# Shaping an antibody against cellulose synthase

Our target is cellulose synthase from Xylophilus, or possibly one domain of it. The site we are looking at spans several strands and their neighbouring loops and helices.

Target sequence: MEPAIVEYFAELQCSRQWKGFLRALSEEFAQQLPEAELRNLMHRLGTRFAQAEALPACRTLDELQLAMGRVWVAQDWGWVALQEVQGSLRIQHYCAPLFTALGTLATAWAPAFLEGVYQEWFRQSQAGGLQVRQVAGPDASGSIELRLEAA

Starting antibody Fv: VH: QVQLVQSGAEVKKPGASVKVSCRASGYNFVNQEASWVRQAPGQGLEWMGWINLDDGETDYSQKLQGRVTMTTDTSTNTVYMELRTLQSDDTAVYYCARFFLVKRGPYYYTNKMVWGQGTTVTVSS VL: DVVMTQSPLSLPVTLGQPASISCRSSQSSSNDGAAFNLNWFQQGPGQSPRRLIYKLFLLQSGVPDRFSGSGSGTDFTLKISRVEAEDVGVYYCMQILRRSYTFGGGTKVEIK

Predicted starting complex, target first:
């Protein structure tokens, strides 16, 4: 296991004051709402997060990656790698704390939070007609792969 | 740093074939994909096709489908483009353009696009 | 098939002044994914092309920030905020649609 991953998980274990509350919130949401509505809710939460954490003007992919990374590292939410691929832009989010905080049943819907965050950040960067979609994960470390592509 | 070097100029007769190579050199990079683009004298750029360097999947322009083959040799970091049944209107400079991920850390890569110097292919009788 | 139409075909520019190149896709404006996959290239005299802009608005690393790309639907623009001598050459737009690349016809930029 990479040293950065080990250090990240160790810091997550120090956030005890919210863990029980978030677990209870997650379980109540899962009992009261269908999965599609939970994903919509998470997406809207992500949009709000990104609006509150607006990025500076960025002109290059490396600048975007660094700007996004600063937000994530500052909040102990892992880090991000952006890669140009044919037809889309790959967003690899490493070590998101989603299921460690919300419980494993949230893996089906909680990643939509990141869809909302990245979609709003790209909207701020003139990619407003596009969508961010989860394509893989989360894996055991909480890592999630997404794509920015046409709707 | 990554550099692309293409094979030298070629003169061919109509009906022959040409195979152009494009070798990548440098360190700390991961090959992603390559495209070939040609430019006839005094003309614009024309895309010929694309090859995925991981699995060898290809896609060719409709105009050249059936006449072009792109291959890769991972042991030498070389991409090849072969154009068959040459005509005089295939006279052009042929460029390779390759995408790389350059490793900057354990989970951190920089995206790069690099062009070769071009290979002049002349088709004349 | 997609056709990319650039205008103007020739653009005389004055050093230090802004310049603008237009590109229009024959593809329907209802495909925002095609707009996202718009690229801009420059080819200096006797040189290989180099990419300036990709994914509609992203600046290739190492390209000066006086270049910017924008557009939506089928209409796209490359802007140079202040023209410099090294900006001469032929500029091409290129759209990727369904794994097919289509270049525009080019715009020759030259100093007045």
């Amino acid at each position: 296991m990479e040293p950065a991953i080990v250090e990240y998980f160790a810091e997550l274990q120090c956030s005890r004051q919210w863990k029980g509350f978030l677990r209870a919130l997650s379980e109540e949401f899962a009992q009261q709402l269908p999965e599609a509505e939970l994903r919509n809710l998470m997406h809207r939460l992500g949009t709000r997060f990104a609006q509150a954490e607006a990025l500076p003007a960025c002109r290059t992919l490396d600048e975007l990656q660094l700007a996004m990374g600063r937000v994530w590292v500052a909040q102990d939410w892992g880090w991000v790698a952006l890669q140009e691929v044919q037809g889309s832009l790959r967003i690899q989010h490493y070590c998101a704390p989603l299921f460690t905080a919300l419980g494993t049943l949230a893996t089906a819907w909680a990643p939509a939070f990141l869809e909302g965050v990245y979609q709003e950040w790209f909207r701020q960067s003139q990619a407003g007609g596009l969508q961010v979609r989860q394509v893989a994960g989360p894996d055991a470390s909480g890592s999630i792969e997404l794509r920015l592509e046409a709707a | 740093q990554v550099q692309l070097v293409q094979s030298g100029a070629e003169v061919k007769k109509p009906g022959a074939s040409v195979k152009v190579s494009c070798r990548a050199s440098g360190y700390n990079f991961v090959n992603q994909e390559a495209s070939w683009v040609r430019q006839a004298p005094g003309q614009g750029l024309e895309w010929m096709g694309w090859i995925n360097l991981d699995d060898g999947e290809t896609d060719y322009s409709q105009k050249l489908q059936g006449r072009v083959t792109m291959t890769t040799d991972t042991s030498t970091n070389t991409v090849y483009m072969e154009l068959r049944t040459l005509q005089s209107d295939d006279t052009a400079v042929y460029y390779c353009a390759r995408f790389f991920l350059v490793k900057r850390g354990p989970y951190y890569y920089t995206n790069k696009m690099v062009w070769g110097q071009g290979t002049t292919v002349t088709v004349s009788s | 098939d997609v056709v990319m139409t650039q205008s103007p075909l020739s653009l005389p520019v004055t050093l230090g002044q802004p310049a603008s190149i237009s590109c229009r896709s024959s593809q329907s404006s209802s495909n925002d994914g095609a707009a996202f996959n718009l690229n801009w290239f420059q080819q200096g005299p006797g040189q290989s092309p180099r990419r300036l802009i990709y994914k509609l608005f992203l600046l290739q690393s190492g390209v000066p920030d006086r270049f910017s790309g924008s557009g939506s639907g089928t209409d796209f623009t490359l802007k140079i905020s202040r023209v410099e001598a090294e900006d001469v050459g032929v500029y091409y737009c290129m759209q990727i649609l369904r794994r097919s690349y289509t270049f525009g016809g080019g715009t020759k930029v030259e100093i007045k």

All structures and outcomes here are computed, so experiments might tell a different story. Binder residues carry H: or L: for the heavy or light chain, target residues have no prefix, and numbering is sequential along each chain.

At the outset, H:W50, L:R99 and L:Y101 surround Q86, L:R51 forms a salt bridge with E84, and L:F36 rests on three target leucines. We compare each variant with the best design so far, the parent sequence.

## W to M at position H:50 and N to R at position H:111

When these mutations enter the parent sequence, predicted binding declines sharply. H:W50 has a hydrogen bond to Q86, and H:N111 bonds to the backbone of L82 and E84. Methionine cannot donate tryptophan's bond, and arginine may be too long, but the variant has no reliable pose and we cannot apportion blame.

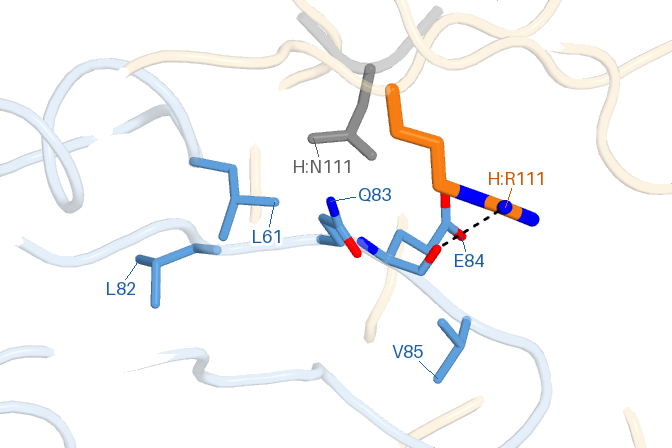
N to R at position H:111 near L61, L82, Q83 and E84, with the old side chain gray, the new one orange and target residues blue. Each close-up shows one of several predicted models, with close polar atoms joined by dashes; the discussion ignores those that don't recur across predictions.

## Y to R at position L:54 and Y to V at position L:101

Against the parent sequence, this variant loses heavily on predicted affinity. It removes two rings, L:Y54 against E84 and L:Y101 against Q86. Either loss could matter, and the modelled complex is too uncertain to show new contacts.

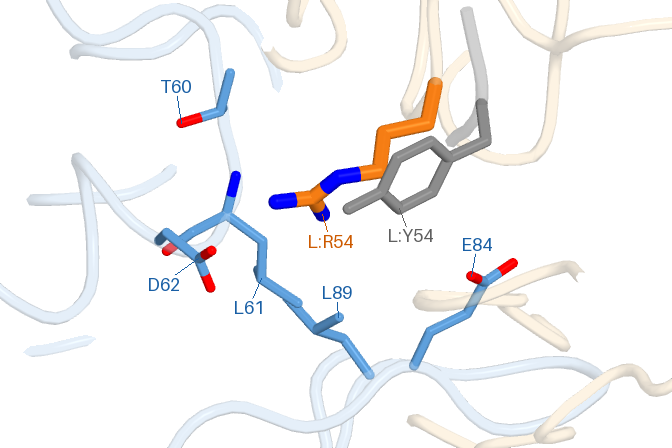
Y to R at position L:54, overlaid on the parent's pose near L61, D62 and E84.

## Y to F at position L:101

Computationally, this binder compares very unfavorably with the parent sequence. Only a hydroxyl leaves the ring beside Q86, yet the antibody can no longer be placed reliably. That suggests a polar group matters here.

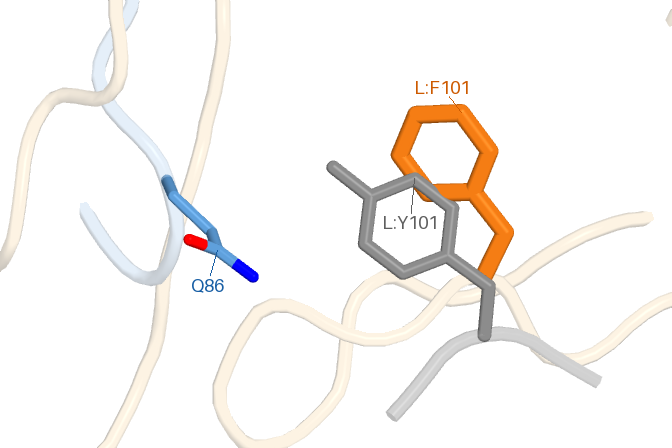
Y to F at position L:101, overlaid on the parent's pose beside Q86.

## L to F at position L:58

With this mutation, predicted binding holds steady. Leucine only grazes R59, T60, L61 and L64, while phenylalanine settles against the last three, and L:Y54 gains L61. Fuller packing alone is apparently insufficient, so we keep the starting design.

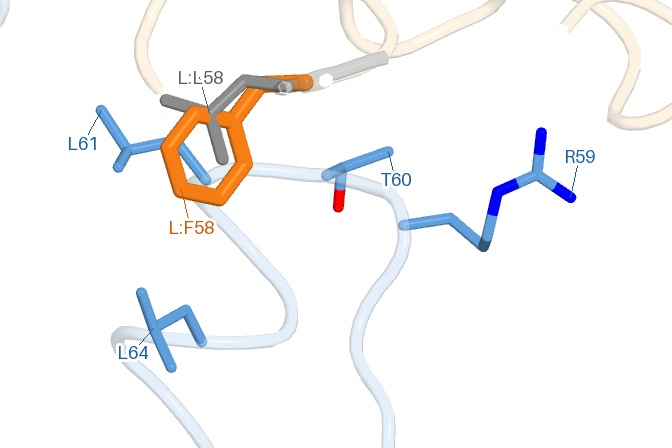
L to F at position L:58, with R59, T60, L61 and L64.

## Y to G at position H:107

This variant ties with the parent sequence on predicted affinity. Tyrosine lies against W79, whereas glycine merely brushes W79, A81 and Y94. The ring seems dispensable in this background, but with nothing gained, it stays.

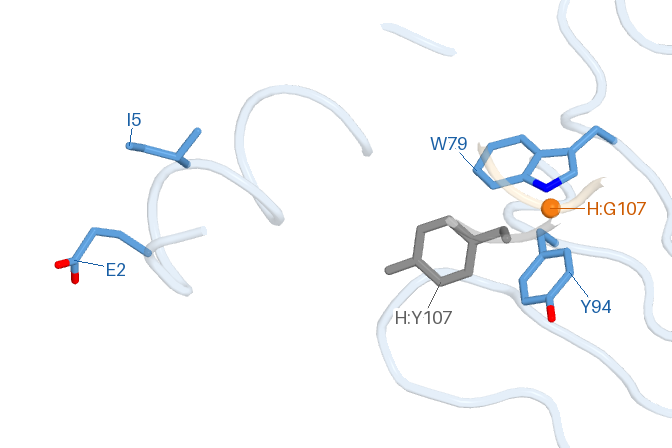
Y to G at position H:107, near W79 and Y94.

## L to Y at position H:101 and F to H at position L:57

In the calculation, this pair binds comparably to the parent sequence. H:Y101 retains contact with Q83 and adds a hydrogen bond to the E84 backbone. L:H57 keeps Q126 but trades packing against S125 and A127 for a bond to the S125 backbone. Meanwhile, L:D65 swaps its backbone bond to R59 for a salt bridge. These exchanges may cancel, and neither mutation is kept.

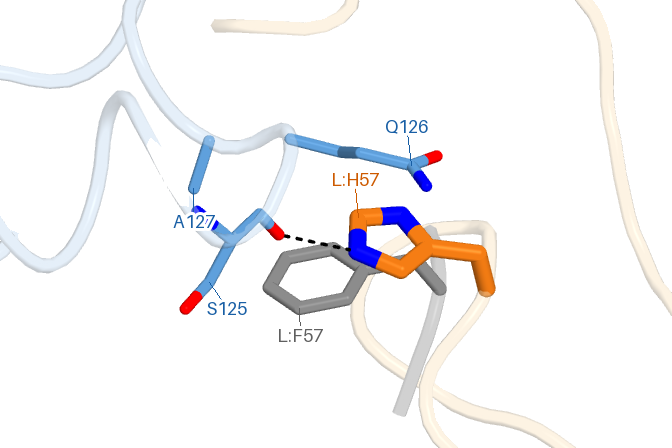
F to H at position L:57, with S125, Q126 and A127.

## F to E at position H:99 and L to F at position L:58

When both mutations are introduced, predicted binding improves, giving us a new parent sequence. L:F58 again turns glancing contact into packing against T60, L61 and L64. Elsewhere, H:N31 gains hydrogen bonds to Q83 and H:Y107 reaches V73, while L:D65 loses its backbone bond to R59.

Notice that H:E99 replaces a ring against E84 with a like charge, which should repel. Since L:F58 alone only ties, glutamate appears to contribute in this pairing, although its own contact does not explain how.

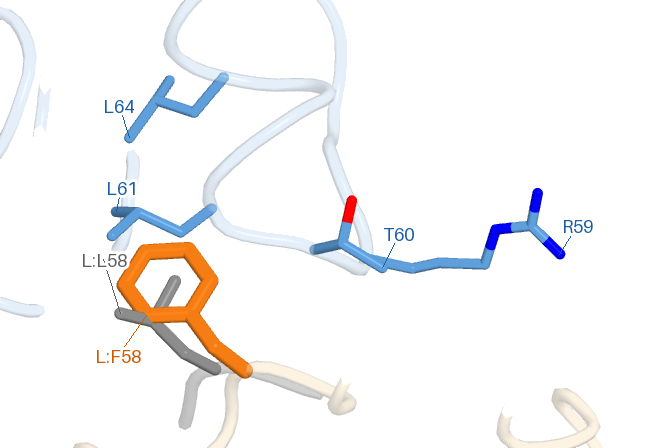
L to F at position L:58, beside R59, T60, L61 and L64.

## N to Q at position H:31 and Y to R at position H:107

Against the new parent sequence, this variant loses on predicted affinity. The longer H:Q31 still touches Q83 but hydrogen-bonds to R90 instead. H:R107 keeps W79 and lets go of V73. Either the redirected amide or the reduced nonpolar contact could be responsible.

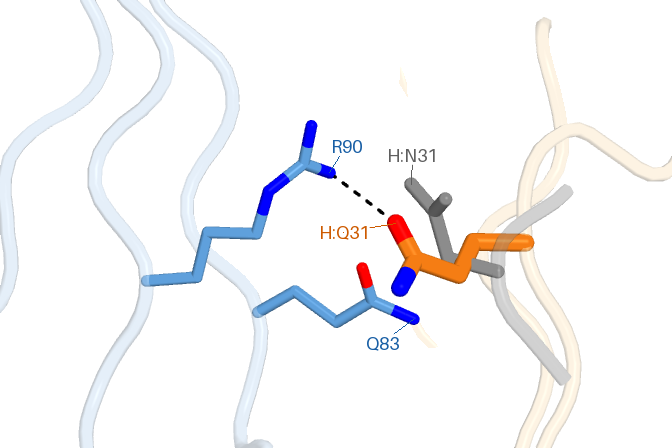
N to Q at position H:31, with Q83 and R90.

## K to N at position L:55

Computationally, this binder compares favorably with the parent sequence, and we carry it forward. Lysine makes a salt bridge with E84 and a hydrogen bond to the S88 backbone; asparagine bonds to the G87 backbone instead. Why might surrendering a salt bridge help? Perhaps a short, neutral amide fits this turn better and costs less to remove from water.

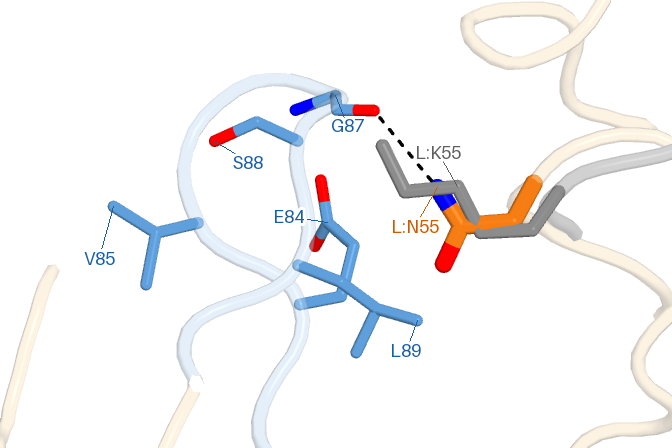
K to N at position L:55, near E84, G87 and S88.

## N to S at position L:37 and Y to F at position L:54

With these mutations in the parent sequence, predicted binding improves, and both are kept. Their partners are unchanged: G87 for the smaller L:S37, and L61 and E84 for L:F54.

The differences lie elsewhere. L:D32 gains G129 and L130, and the L:F67 backbone bonds to R59, while H:T110 leaves D62 and L:D65 loses packing and a salt bridge with R59. Trimming these side chains may let the antibody settle differently, but neither mutation earns separate credit.

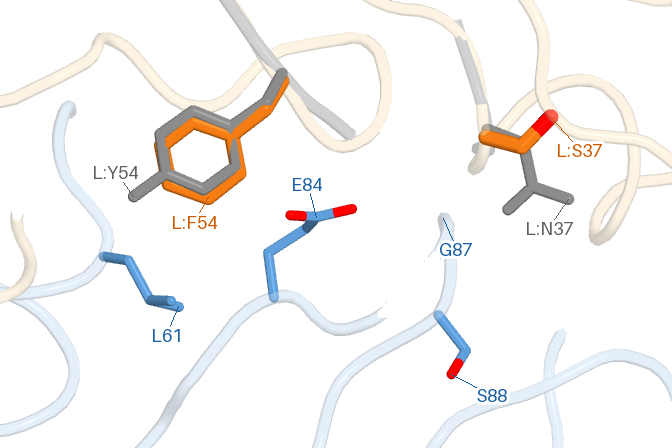
Y to F at position L:54 and N to S at position L:37, with L61, E84, G87 and S88.

## Y to H at position L:101

Set against the parent sequence, this variant ties on predicted affinity, so tyrosine stays. Histidine replaces packing against Q86 with a hydrogen bond, while H:D59 loses its own bond to Q86. Although the background has changed since we saw phenylalanine and valine here, this fits a preference for a polar ring.

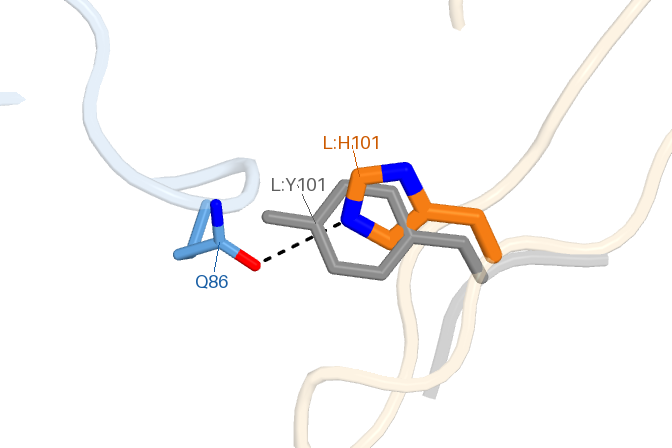
Y to H at position L:101, beside Q86.

## F to V at position L:58 and S to T at position L:61

As modelled, this variant binds less well than the parent sequence. L:V58 touches T60 and L61 but falls short of L64, while L:T61 preserves serine's hydrogen bond to D62. Packing is gained at D62 and R59, but H:N31 loses a bond to Q83 and L:Y101 leaves Q86. Valine's shorter reach is a plausible cause, though threonine may contribute.

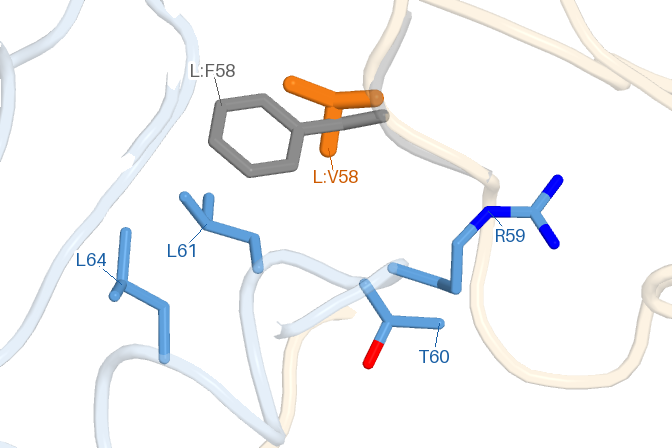
F to V at position L:58, with R59, T60, L61 and L64.

## N to P at position H:31 and Y to F at position H:107

When this pair enters the parent sequence, predicted binding declines. Proline has no hydrogen-bond donor and loses asparagine's bonds to Q83, although H:Q32 steps in. H:F107 retains W79 but loses V73, and contacts elsewhere with Q86, Y94 and L130 disappear. Again, we cannot separate the effects of these two positions.

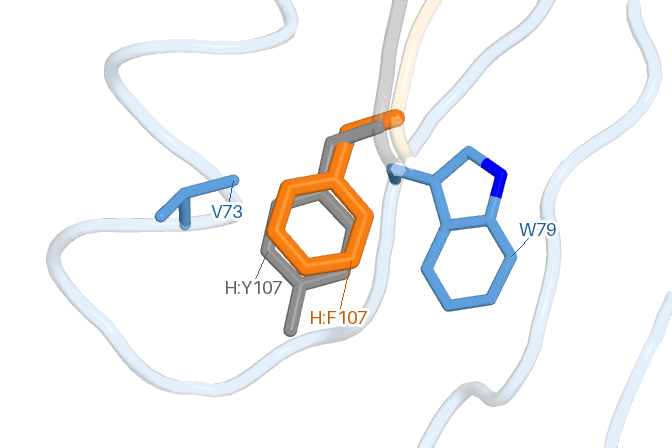
Y to F at position H:107, with V73 and W79.

## Y to W at position H:109

Against the parent sequence, this variant loses on predicted affinity. Tryptophan preserves the backbone bond to Q65 and the contact with A81, but loses Y94. H:N31 also gives up a bond to Q83, and H:D59 and L:Y101 lose contacts with Q86, suggesting that the bulkier ring shifts the wider interface.

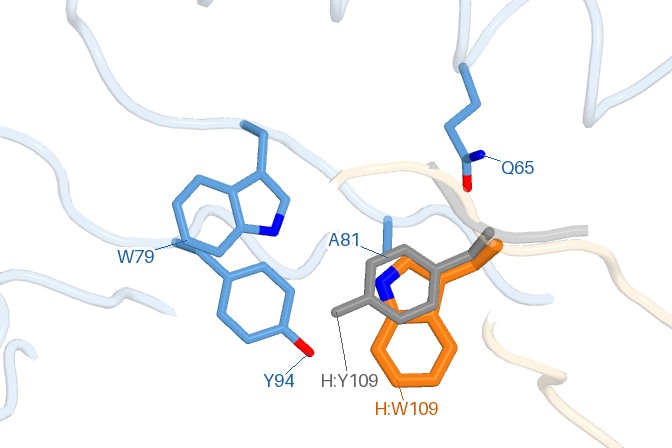
Y to W at position H:109, with Q65, W79, A81 and Y94.

## What this target wants from a binder

The best design carries F to E at position H:99, N to S at L:37, Y to F at L:54, K to N at L:55 and L to F at L:58. It is predicted to bind far better than the start, with a confidently modelled interface.

Final sequence: VH: QVQLVQSGAEVKKPGASVKVSCRASGYNFVNQEASWVRQAPGQGLEWMGWINLDDGETDYSQKLQGRVTMTTDTSTNTVYMELRTLQSDDTAVYYCAREFLVKRGPYYYTNKMVWGQGTTVTVSS VL: DVVMTQSPLSLPVTLGQPASISCRSSQSSSNDGAAFSLNWFQQGPGQSPRRLIFNLFFLQSGVPDRFSGSGSGTDFTLKISRVEAEDVGVYYCMQILRRSYTFGGGTKVEIK

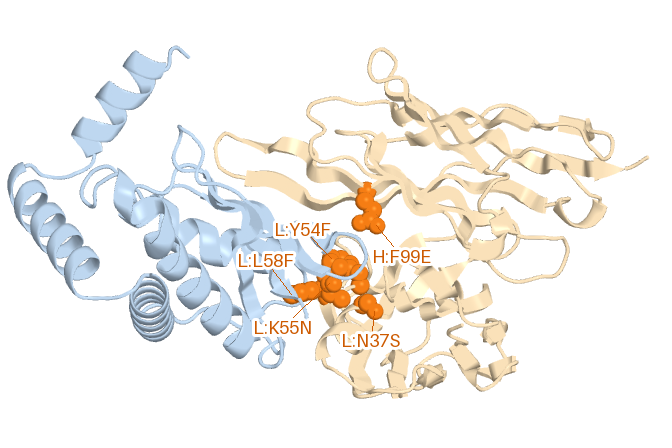
The final complex, with the target pale blue, the binder pale orange and side chains that differ from the start as orange spheres.

The predictions favor aromatic rings on the target's nonpolar patches: L:F58 against L61 and L64, L:F54 against L61, and H:Y109 against A81 and Y94. H:Y107 covers V73 and W79, though the evidence that it is needed is mixed. L:F36 on its leucines and the L:R51 salt bridge with E84 persist, but neither is tested.

Along the stretch from Q83 to G87, the predictions favor compact, neutral polar side chains at H:N31, L:S37 and L:N55, and tyrosine or histidine at L:101, which meets Q86 alongside H:W50. Several of these preferences come from paired mutations, and H:E99 offers no general case for putting like charges together.

They argue against a purely nonpolar residue at L:101 and extra bulk at H:109. More tentatively, they discourage shrinking L:58, replacing H:N31 or H:W50, and placing arginine at H:111 or L:54.